The target is a bacterial HigB-family toxin, from a type II toxin-antitoxin system. The site spans several strands and their neighbouring helices and loops.

Target sequence: MRRIITRKRLREYAENHPRAKASLLHWEKTTLAASWRTPADLKQSFNDVDAVEVASGHTIYVFNIERNAHRLIAAIHFNMGMVFVLRILTHREYDQGNWKENL

Starting antibody Fv: VH: DVKLQESGGGLVQPGGSLKLSCAASGFTFSDYSMSWVRQTPEKRLEWVAYINHRGNSTYYPDTVKGRFTISRDNAKNTLYLQMNSLKEDTAMYYCARSIRSPDGNTAFDVWGAGTTVTVSS VL: DIQMTQSPSSLSASLGGKVTITCKASQDVEYLLAWYQHKPGKGPRLLIHYADYLEPGIPSRFSGSGSGRDYSFSISNLEPEDIATYYCLQSDEGYTFGGGTKLEIK

Structure prediction before any mutation:
Amino acid sequence: MRRIITRKRLREYAENHPRAKASLLHWEKTTLAASWRTPADLKQSFNDVDAVEVASGHTIYVFNIERNAHRLIAAIHFNMGMVFVLRILTHREYDQGNWKENL
Amino acid sequence: DVKLQESGGGLVQPGGSLKLSCAASGFTFSDYSMSWVRQTPEKRLEWVAYINHRGNSTYYPDTVKGRFTISRDNAKNTLYLQMNSLKEDTAMYYCARSIRSPDGNTAFDVWGAGTTVTVSS
Amino acid sequence: DIQMTQSPSSLSASLGGKVTITCKASQDVEYLLAWYQHKPGKGPRLLIHYADYLEPGIPSRFSGSGSGRDYSFSISNLEPEDIATYYCLQSDEGYTFGGGTKLEIK
Repeated sequence: MRRIITRKRLREYAENHPRAKASLLHWEKTTLAASWRTPADLKQSFNDVDAVEVASGHTIYVFNIERNAHRLIAAIHFNMGMVFVLRILTHREYDQGNWKENL
Repeated sequence: DVKLQESGGGLVQPGGSLKLSCAASGFTFSDYSMSWVRQTPEKRLEWVAYINHRGNSTYYPDTVKGRFTISRDNAKNTLYLQMNSLKEDTAMYYCARSIRSPDGNTAFDVWGAGTTVTVSS
Repeated sequence: DIQMTQSPSSLSASLGGKVTITCKASQDVEYLLAWYQHKPGKGPRLLIHYADYLEPGIPSRFSGSGSGRDYSFSISNLEPEDIATYYCLQSDEGYTFGGGTKLEIK
């Protein structure tokens, strides 16, 4: 992908959750090296990725980080080559569901 | 035919109050986050208030926090700005629509023509 | 708060020429930078989003580039309708506009 918006969010989360650092770095490198044009291409890079439809009708992608300990929530603009990191949450924060309130 | 139209500007004394309105048409108003942006006499643009599409989250810069209140009526397709304790707030006030994106509020894609507020004694 | 330094504050150029305007942020804004055109009596018009993404309906003679703290905006093949004031906007943390650049064509 051409750009991740923002890589700063990855670094900030890793600083507060050191066990997630290696998995976030892997996610970042894999994403920048990939040329995803469809959701099917996404599954080739991350076979456990989930697609979630939010109330606005948009599709949001949920990646597992450090197995199931964390969730990375992203929007993907395939035609622009852009990946938007919306949230990075612990599994507990993700299960509370309030991350959907503004999507 | 997407349109934003501000109204309610005028001359007001220091310490006074004024309420601005913005009528939206040509799009589904309740799908969009909205903001107020002002242009000062020095031609600087300043963001002054934000409200999400549902109306349950608002944000303000420190310069207006506690004095300005943004609100919306999604049934009337109208955005509001209540301005109290007016002081150095003379400006052209614009109603602005956030670009619709899952990542939120990264630009304003539709603007009104503005309404003028003048604070003088 | 993120400060935006826009340069120059004004410039004059010939029809058919090219101009470049810059914005420097006080910190990395990671491509969350937009460019606006503002003409008297109208609201600002979004030209470029995400530093270099041209909005639908905007002529290709407008372009943007940059990364990190340093961003540029260019207009090629200047036309009379390009007479305006131009602003950048960062949206990484809150919203900060650049000070503006008044463009005149001679």

Numbering is sequential along each chain. Binder residues are marked heavy or light; all others are the target's. Every structure and binding effect here is computed rather than measured.

Trial 1 puts tryptophan in place of heavy His53, which has no steady target contact. Is binding better, or not?

Result: Better, by prediction, and the change enters the working design. The tryptophan lies against Ala55 and Ser56, probably reaching surface the smaller ring cannot. Heavy Asn56 also gains a hydrogen bond to Asn102, and heavy Arg100 meets His58.

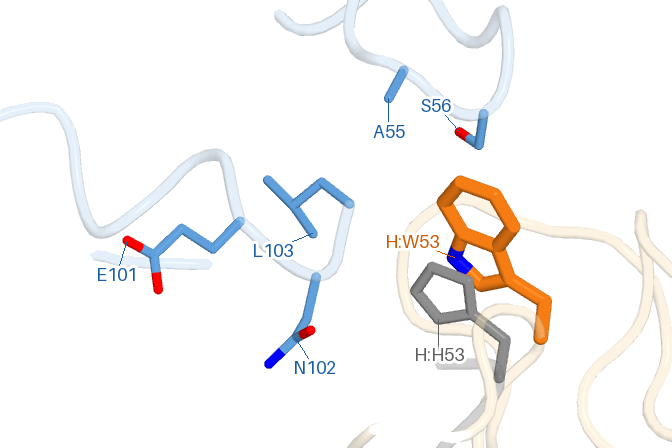
Tryptophan (orange) in place of heavy His53 (gray), with target Ala55, Ser56 and Asn102 (blue). Each close-up shows one of several predicted models, with close polar atoms joined by dashes; a bond that most other predictions lack is treated as absent in the text.

Trial 2 puts leucine in place of heavy Asp31, also without steady contact. Is this a stronger binder, a weaker binder, or no change?

Result: A stronger binder is predicted, and leucine stays. It only grazes Ser56, so the benefit may be indirect: heavy Trp53 now meets Leu103 and hydrogen-bonds to the Asn102 backbone.

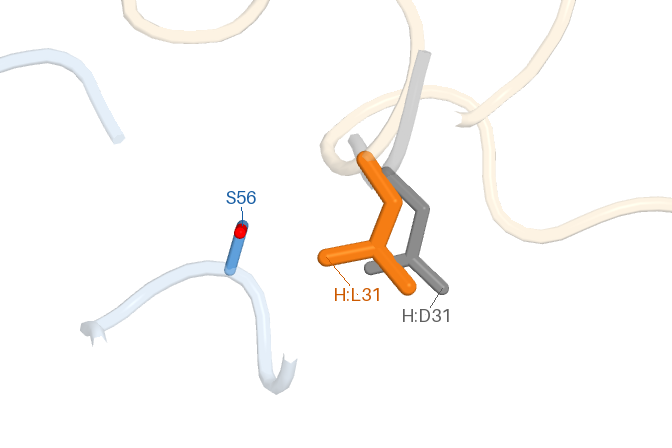
Leucine in place of heavy Asp31, with target Ser56.

Trial 3 puts phenylalanine in place of heavy Gly104, which has no lasting contact. Should the variant keep, gain or lose binding?

Result: It is expected to keep it, and the working design stands. The ring meets Ile5, Arg9, Phe84 and Leu86, but heavy Asp103 leaves Phe84, perhaps offsetting the gain.

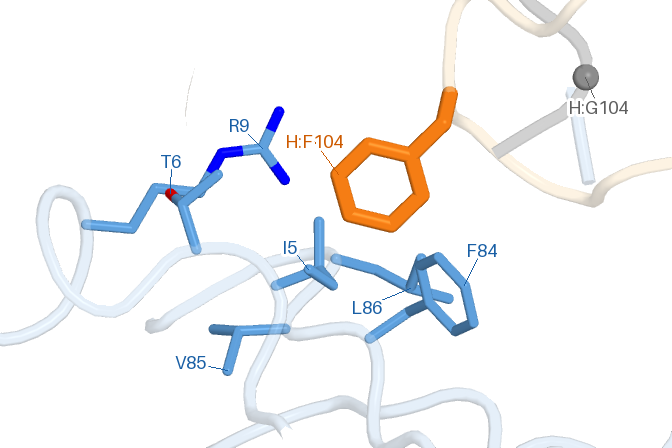
Phenylalanine in place of heavy Gly104, old binder overlaid on the new pose, with target Ile5, Arg9, Phe84 and Leu86.

Trial 4 puts lysine in place of heavy Ser57, which has no steady target partner. Is that beneficial, detrimental or neutral?

Result: Neutral, as computed, and not kept. Lysine merely brushes Asn102, apparently too lightly to matter.

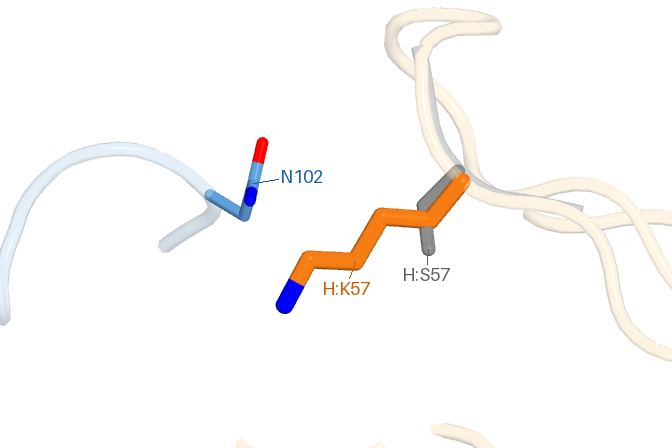
Lysine in place of heavy Ser57, with target Asn102.

Trial 5 puts lysine in place of light Tyr50, which rests against Met80, Met82 and Phe84 while its backbone hydrogen-bonds to Arg3. Does the variant bind more tightly than the working design?

Result: No, far less tightly by prediction, and it is dropped. No reliable pose emerges; a charge plausibly suits this hydrophobic patch poorly.

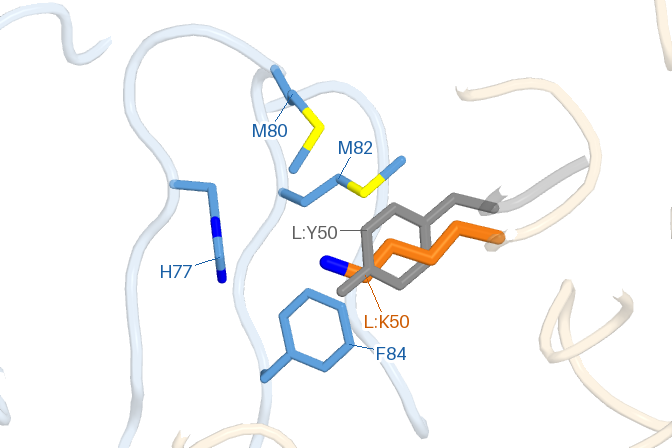
Lysine in place of light Tyr50, with target Met80, Met82 and Phe84.

Trial 6 puts aspartate in place of heavy Ser33, threonine in place of heavy Ser101 and valine in place of heavy Gly104. Of the originals, only heavy Ser101 brushes the target, at His58 and His77. Is it true that the variant binds more poorly?

Result: No, predicted binding is comparable, and nothing is kept. Threonine grazes His58, while the other two find no steady partner.

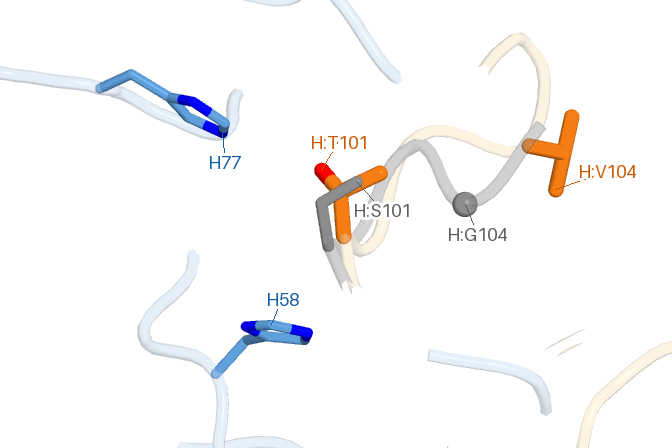
Threonine and valine in place of heavy Ser101 and Gly104, with target His58 and His77.

Trial 7 puts glutamate in place of light Leu32, which sits against Ile5. Is binding better, or not?

Result: Not. It is predicted to be worse, so leucine stays. Glutamate still meets Ile5, but burying a charge there is probably costly.

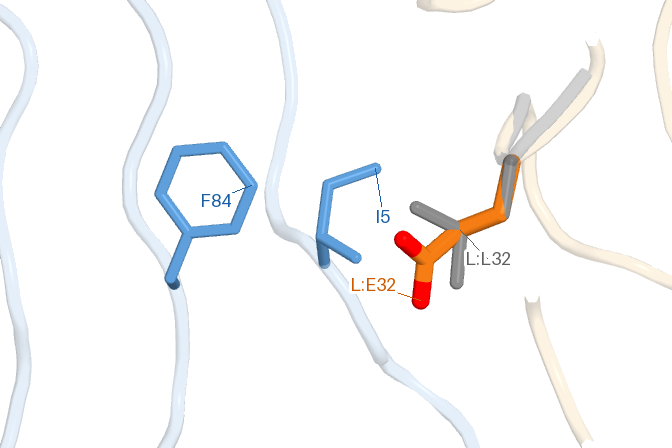
Glutamate in place of light Leu32, with target Ile5 and Phe84.

Trial 8 puts phenylalanine in place of light Tyr53, which contacts Met80. Which bin fits: stronger binder, weaker binder, or no change?

Result: No change is predicted, and tyrosine remains. The ring holds Met80 and adds Arg2 and Met82, while heavy Trp53 loses Leu103, possibly an even trade.

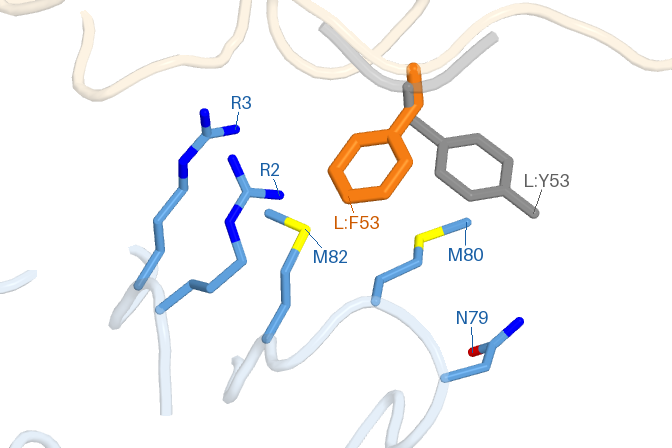
Phenylalanine in place of light Tyr53, with target Arg2, Met80 and Met82.

Trial 9 puts asparagine in place of heavy Ser101, phenylalanine in place of heavy Gly104 and tryptophan in place of light Tyr53. The serine grazes His58 and His77, the glycine lacks steady contact, and the tyrosine meets Met80. Should binding be kept, gained or lost?

Result: A gain is expected, and all three join the working design. Asparagine hydrogen-bonds to His77 and meets Phe84; phenylalanine covers Ile5, Arg9, Phe84, Val85 and Leu86; tryptophan retains Met80. Heavy Asp103 trades Phe84 for a salt bridge with Arg87. Phenylalanine alone is neutral, so the changes may cooperate, but none can take sole credit.

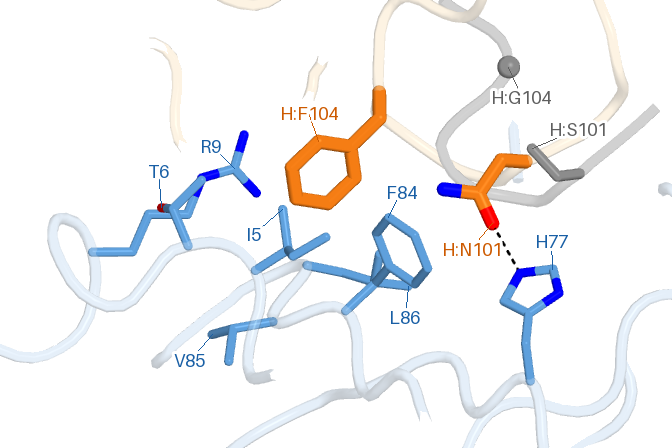
Asparagine and phenylalanine in place of heavy Ser101 and Gly104, old binder overlaid on the new pose, with target Ile5, His77, Phe84 and Leu86.

Trial 10 puts arginine in place of heavy Asn56, isoleucine in place of heavy Asn101 and tyrosine in place of light Trp53. The asparagines hydrogen-bond to Asn102 and His77 respectively, and the tryptophan contacts Met80. Is this beneficial, detrimental or neutral?

Result: Detrimental, as modelled, and discarded. Isoleucine meets Phe84 and tyrosine Met80, but both hydrogen bonds vanish and heavy Phe104 leaves Val85 and Leu86. Any of these losses could contribute.

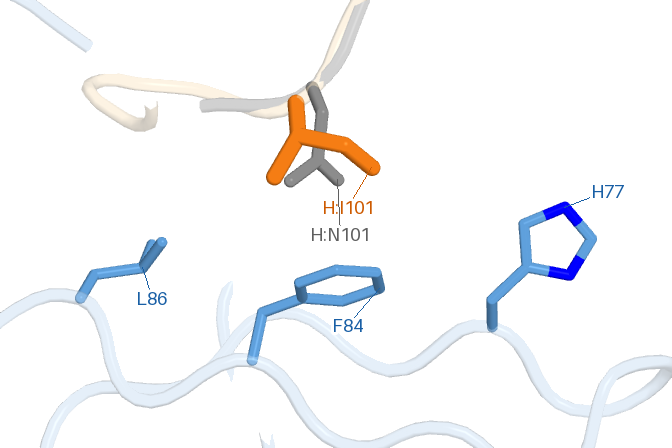
Isoleucine in place of heavy Asn101, with target His77, Phe84 and Leu86.

Trial 11 again puts lysine in place of heavy Ser57, which now grazes Asn102. Does the variant bind more tightly than the working design?

Result: No, just as tightly by prediction, so serine stays. Lysine makes the same glancing contact.

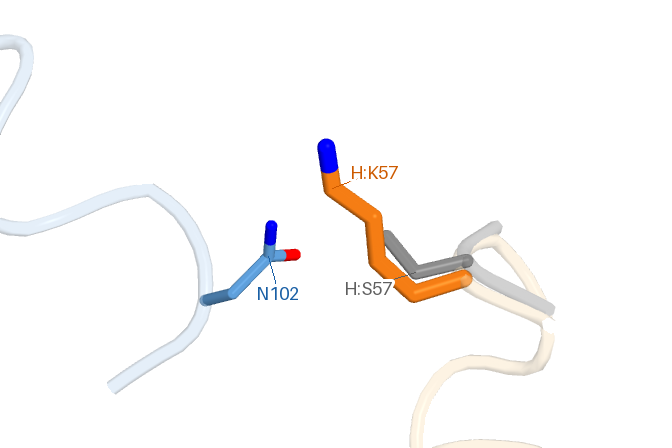
Lysine in place of heavy Ser57, with target Asn102.

Trial 12 puts asparagine in place of heavy Arg54, isoleucine in place of heavy Phe104 and tyrosine in place of light Trp53. The arginine skims Ala55 and Asn102, the phenylalanine covers the patch around Ile5 and Leu86, and the tryptophan meets Met80. Is a colleague right to expect poorer binding?

Result: Yes, the prediction agrees, and the changes are dropped. Asparagine has no steady contact and tyrosine keeps Met80. Isoleucine reaches only Phe84 and Leu86; that reduced coverage may matter, though it is not tested alone.

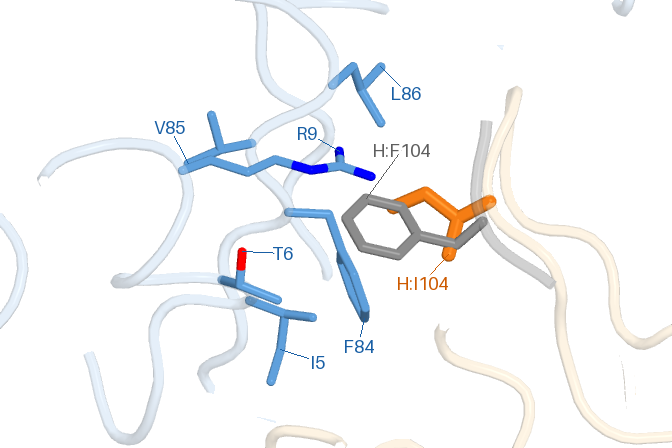
Isoleucine in place of heavy Phe104, with target Ile5, Arg9, Phe84 and Leu86.

Trial 13 puts tryptophan in place of light His49, a framework residue just brushing Met80. Is binding better, or not?

Result: Not. Computed binding is worse, and histidine stays. Tryptophan contacts Met80 more fully, so the contacts do not explain the loss.

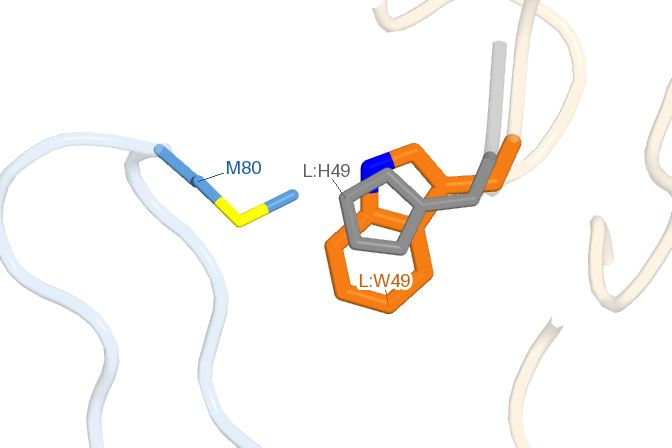
Tryptophan in place of light His49, with target Met80.

Trial 14 puts glycine in place of light Glu30, tryptophan in place of light Tyr50 and leucine in place of light Asp92. The glutamate meets Thr6 and hydrogen-bonds to the Arg7 and Lys8 backbone, the tyrosine covers Met80, Met82 and Phe84, and the aspartate pairs with Lys8. Stronger binder, weaker binder, or no change?

Result: A far weaker binder is predicted, and none is kept. Tryptophan still covers the patch and adds His77, but glycine only skims Ile5, and leucine Thr6. The lost hydrogen bonds and salt bridge are plausible causes, though the three changes cannot be separated.

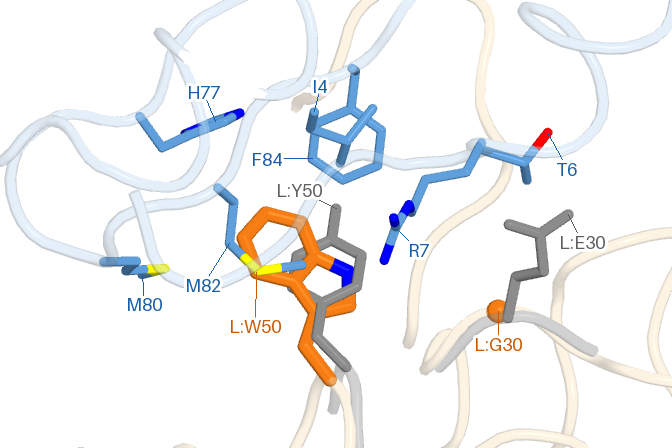
Glycine and tryptophan in place of light Glu30 and Tyr50, with target Thr6, Arg7, Met80 and Phe84.

Trial 15 puts aspartate in place of light Tyr31, which lies against Arg3. Should the variant keep, gain or lose binding?

Result: It is expected to lose a great deal, so tyrosine stays. Aspartate retains Arg3 and even forms a salt bridge with it, so the contacts alone do not explain this. Perhaps a charge pair cannot replace the ring's broad surface.

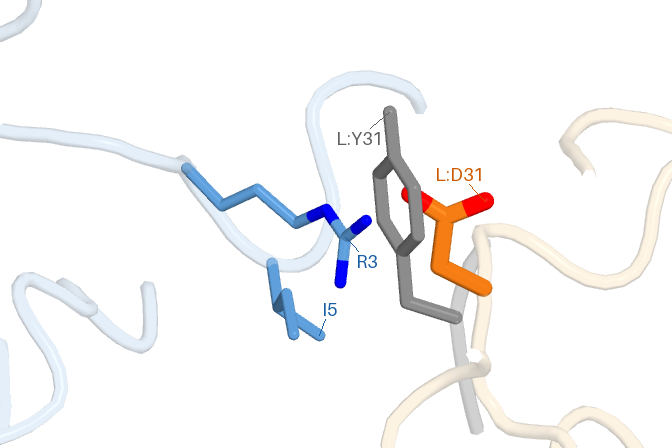
Aspartate in place of light Tyr31, with target Arg3 and Ile5.

Trial 16 puts lysine in place of heavy Asn52, isoleucine in place of heavy Arg100 and methionine in place of heavy Phe104. The asparagine grazes Asn102, the arginine meets His58 and hydrogen-bonds to the Ser56 backbone, and the phenylalanine covers the patch around Ile5 and Leu86. Which label fits: beneficial, detrimental or neutral?

Result: Severely detrimental, by prediction, and discarded. Lysine bonds to the Asn102 backbone but sits near the like-charged Arg87. Isoleucine keeps only His58, methionine finds no steady contact, and heavy Asn101 loses His77 and Phe84. Repulsion and lost packing probably combine.

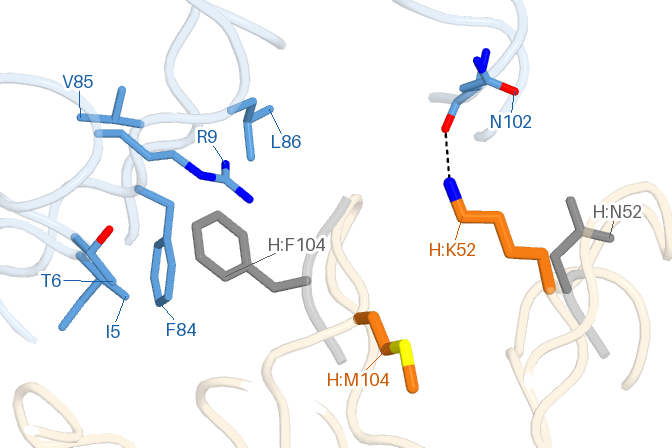
Lysine and methionine in place of heavy Asn52 and Phe104, with target Ile5, Phe84, Leu86 and Asn102.

Trial 17 puts serine in place of light Tyr50, the partner of Arg3, Met80, Met82 and Phe84. Does the variant bind more tightly than the working design?

Result: No, far less tightly as modelled, and tyrosine stays. Serine scarcely reaches Arg3, Met82 and Phe84, and heavy-chain hydrogen bonds to Asn102 disappear. Although light Trp53 picks up His77 and Met82, the patch seems to need a large hydrophobic surface at light position 50, which neither serine nor lysine supplies.

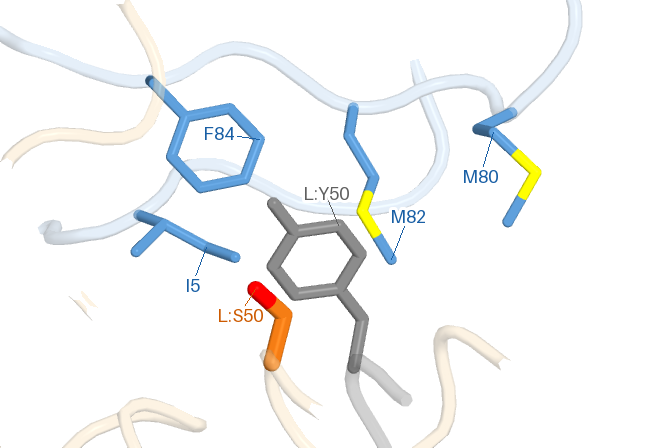
Serine in place of light Tyr50, with target Met80, Met82 and Phe84.

The best design comes from trial 9 and carries heavy Leu31, Trp53, Asn101 and Phe104 with light Trp53. It is predicted to bind far better than the start, with moderate confidence in the modelled interface.

Final sequence: VH: DVKLQESGGGLVQPGGSLKLSCAASGFTFSLYSMSWVRQTPEKRLEWVAYINWRGNSTYYPDTVKGRFTISRDNAKNTLYLQMNSLKEDTAMYYCARSIRNPDFNTAFDVWGAGTTVTVSS VL: DIQMTQSPSSLSASLGGKVTITCKASQDVEYLLAWYQHKPGKGPRLLIHYADWLEPGIPSRFSGSGSGRDYSFSISNLEPEDIATYYCLQSDEGYTFGGGTKLEIK

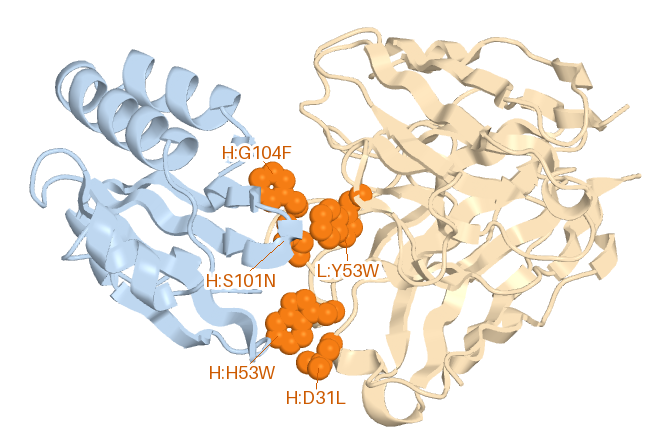
The final complex, with the target pale blue, the binder pale orange and side chains that differ from the start as orange spheres.

In the light chain, the predictions favor aromatic rings at light Tyr50, over Met80, Met82 and Phe84, and at light Tyr31, against Arg3, plus nonpolar light Leu32 on Ile5. In the heavy chain, they favor a large ring at heavy 53, beside Ala55 and Ser56, and leucine over aspartate at heavy 31.

Grouped changes suggest, less firmly, keeping acidic light Glu30 and light Asp92 near Lys8, phenylalanine at heavy 104 across Ile5 and Leu86, and hydrogen-bonding side chains at heavy 56, 100 and 101. The predictions argue against charges on the hydrophobic patches, small replacements for the key rings, extra bulk at light 49 and, tentatively, positive charge near Arg87.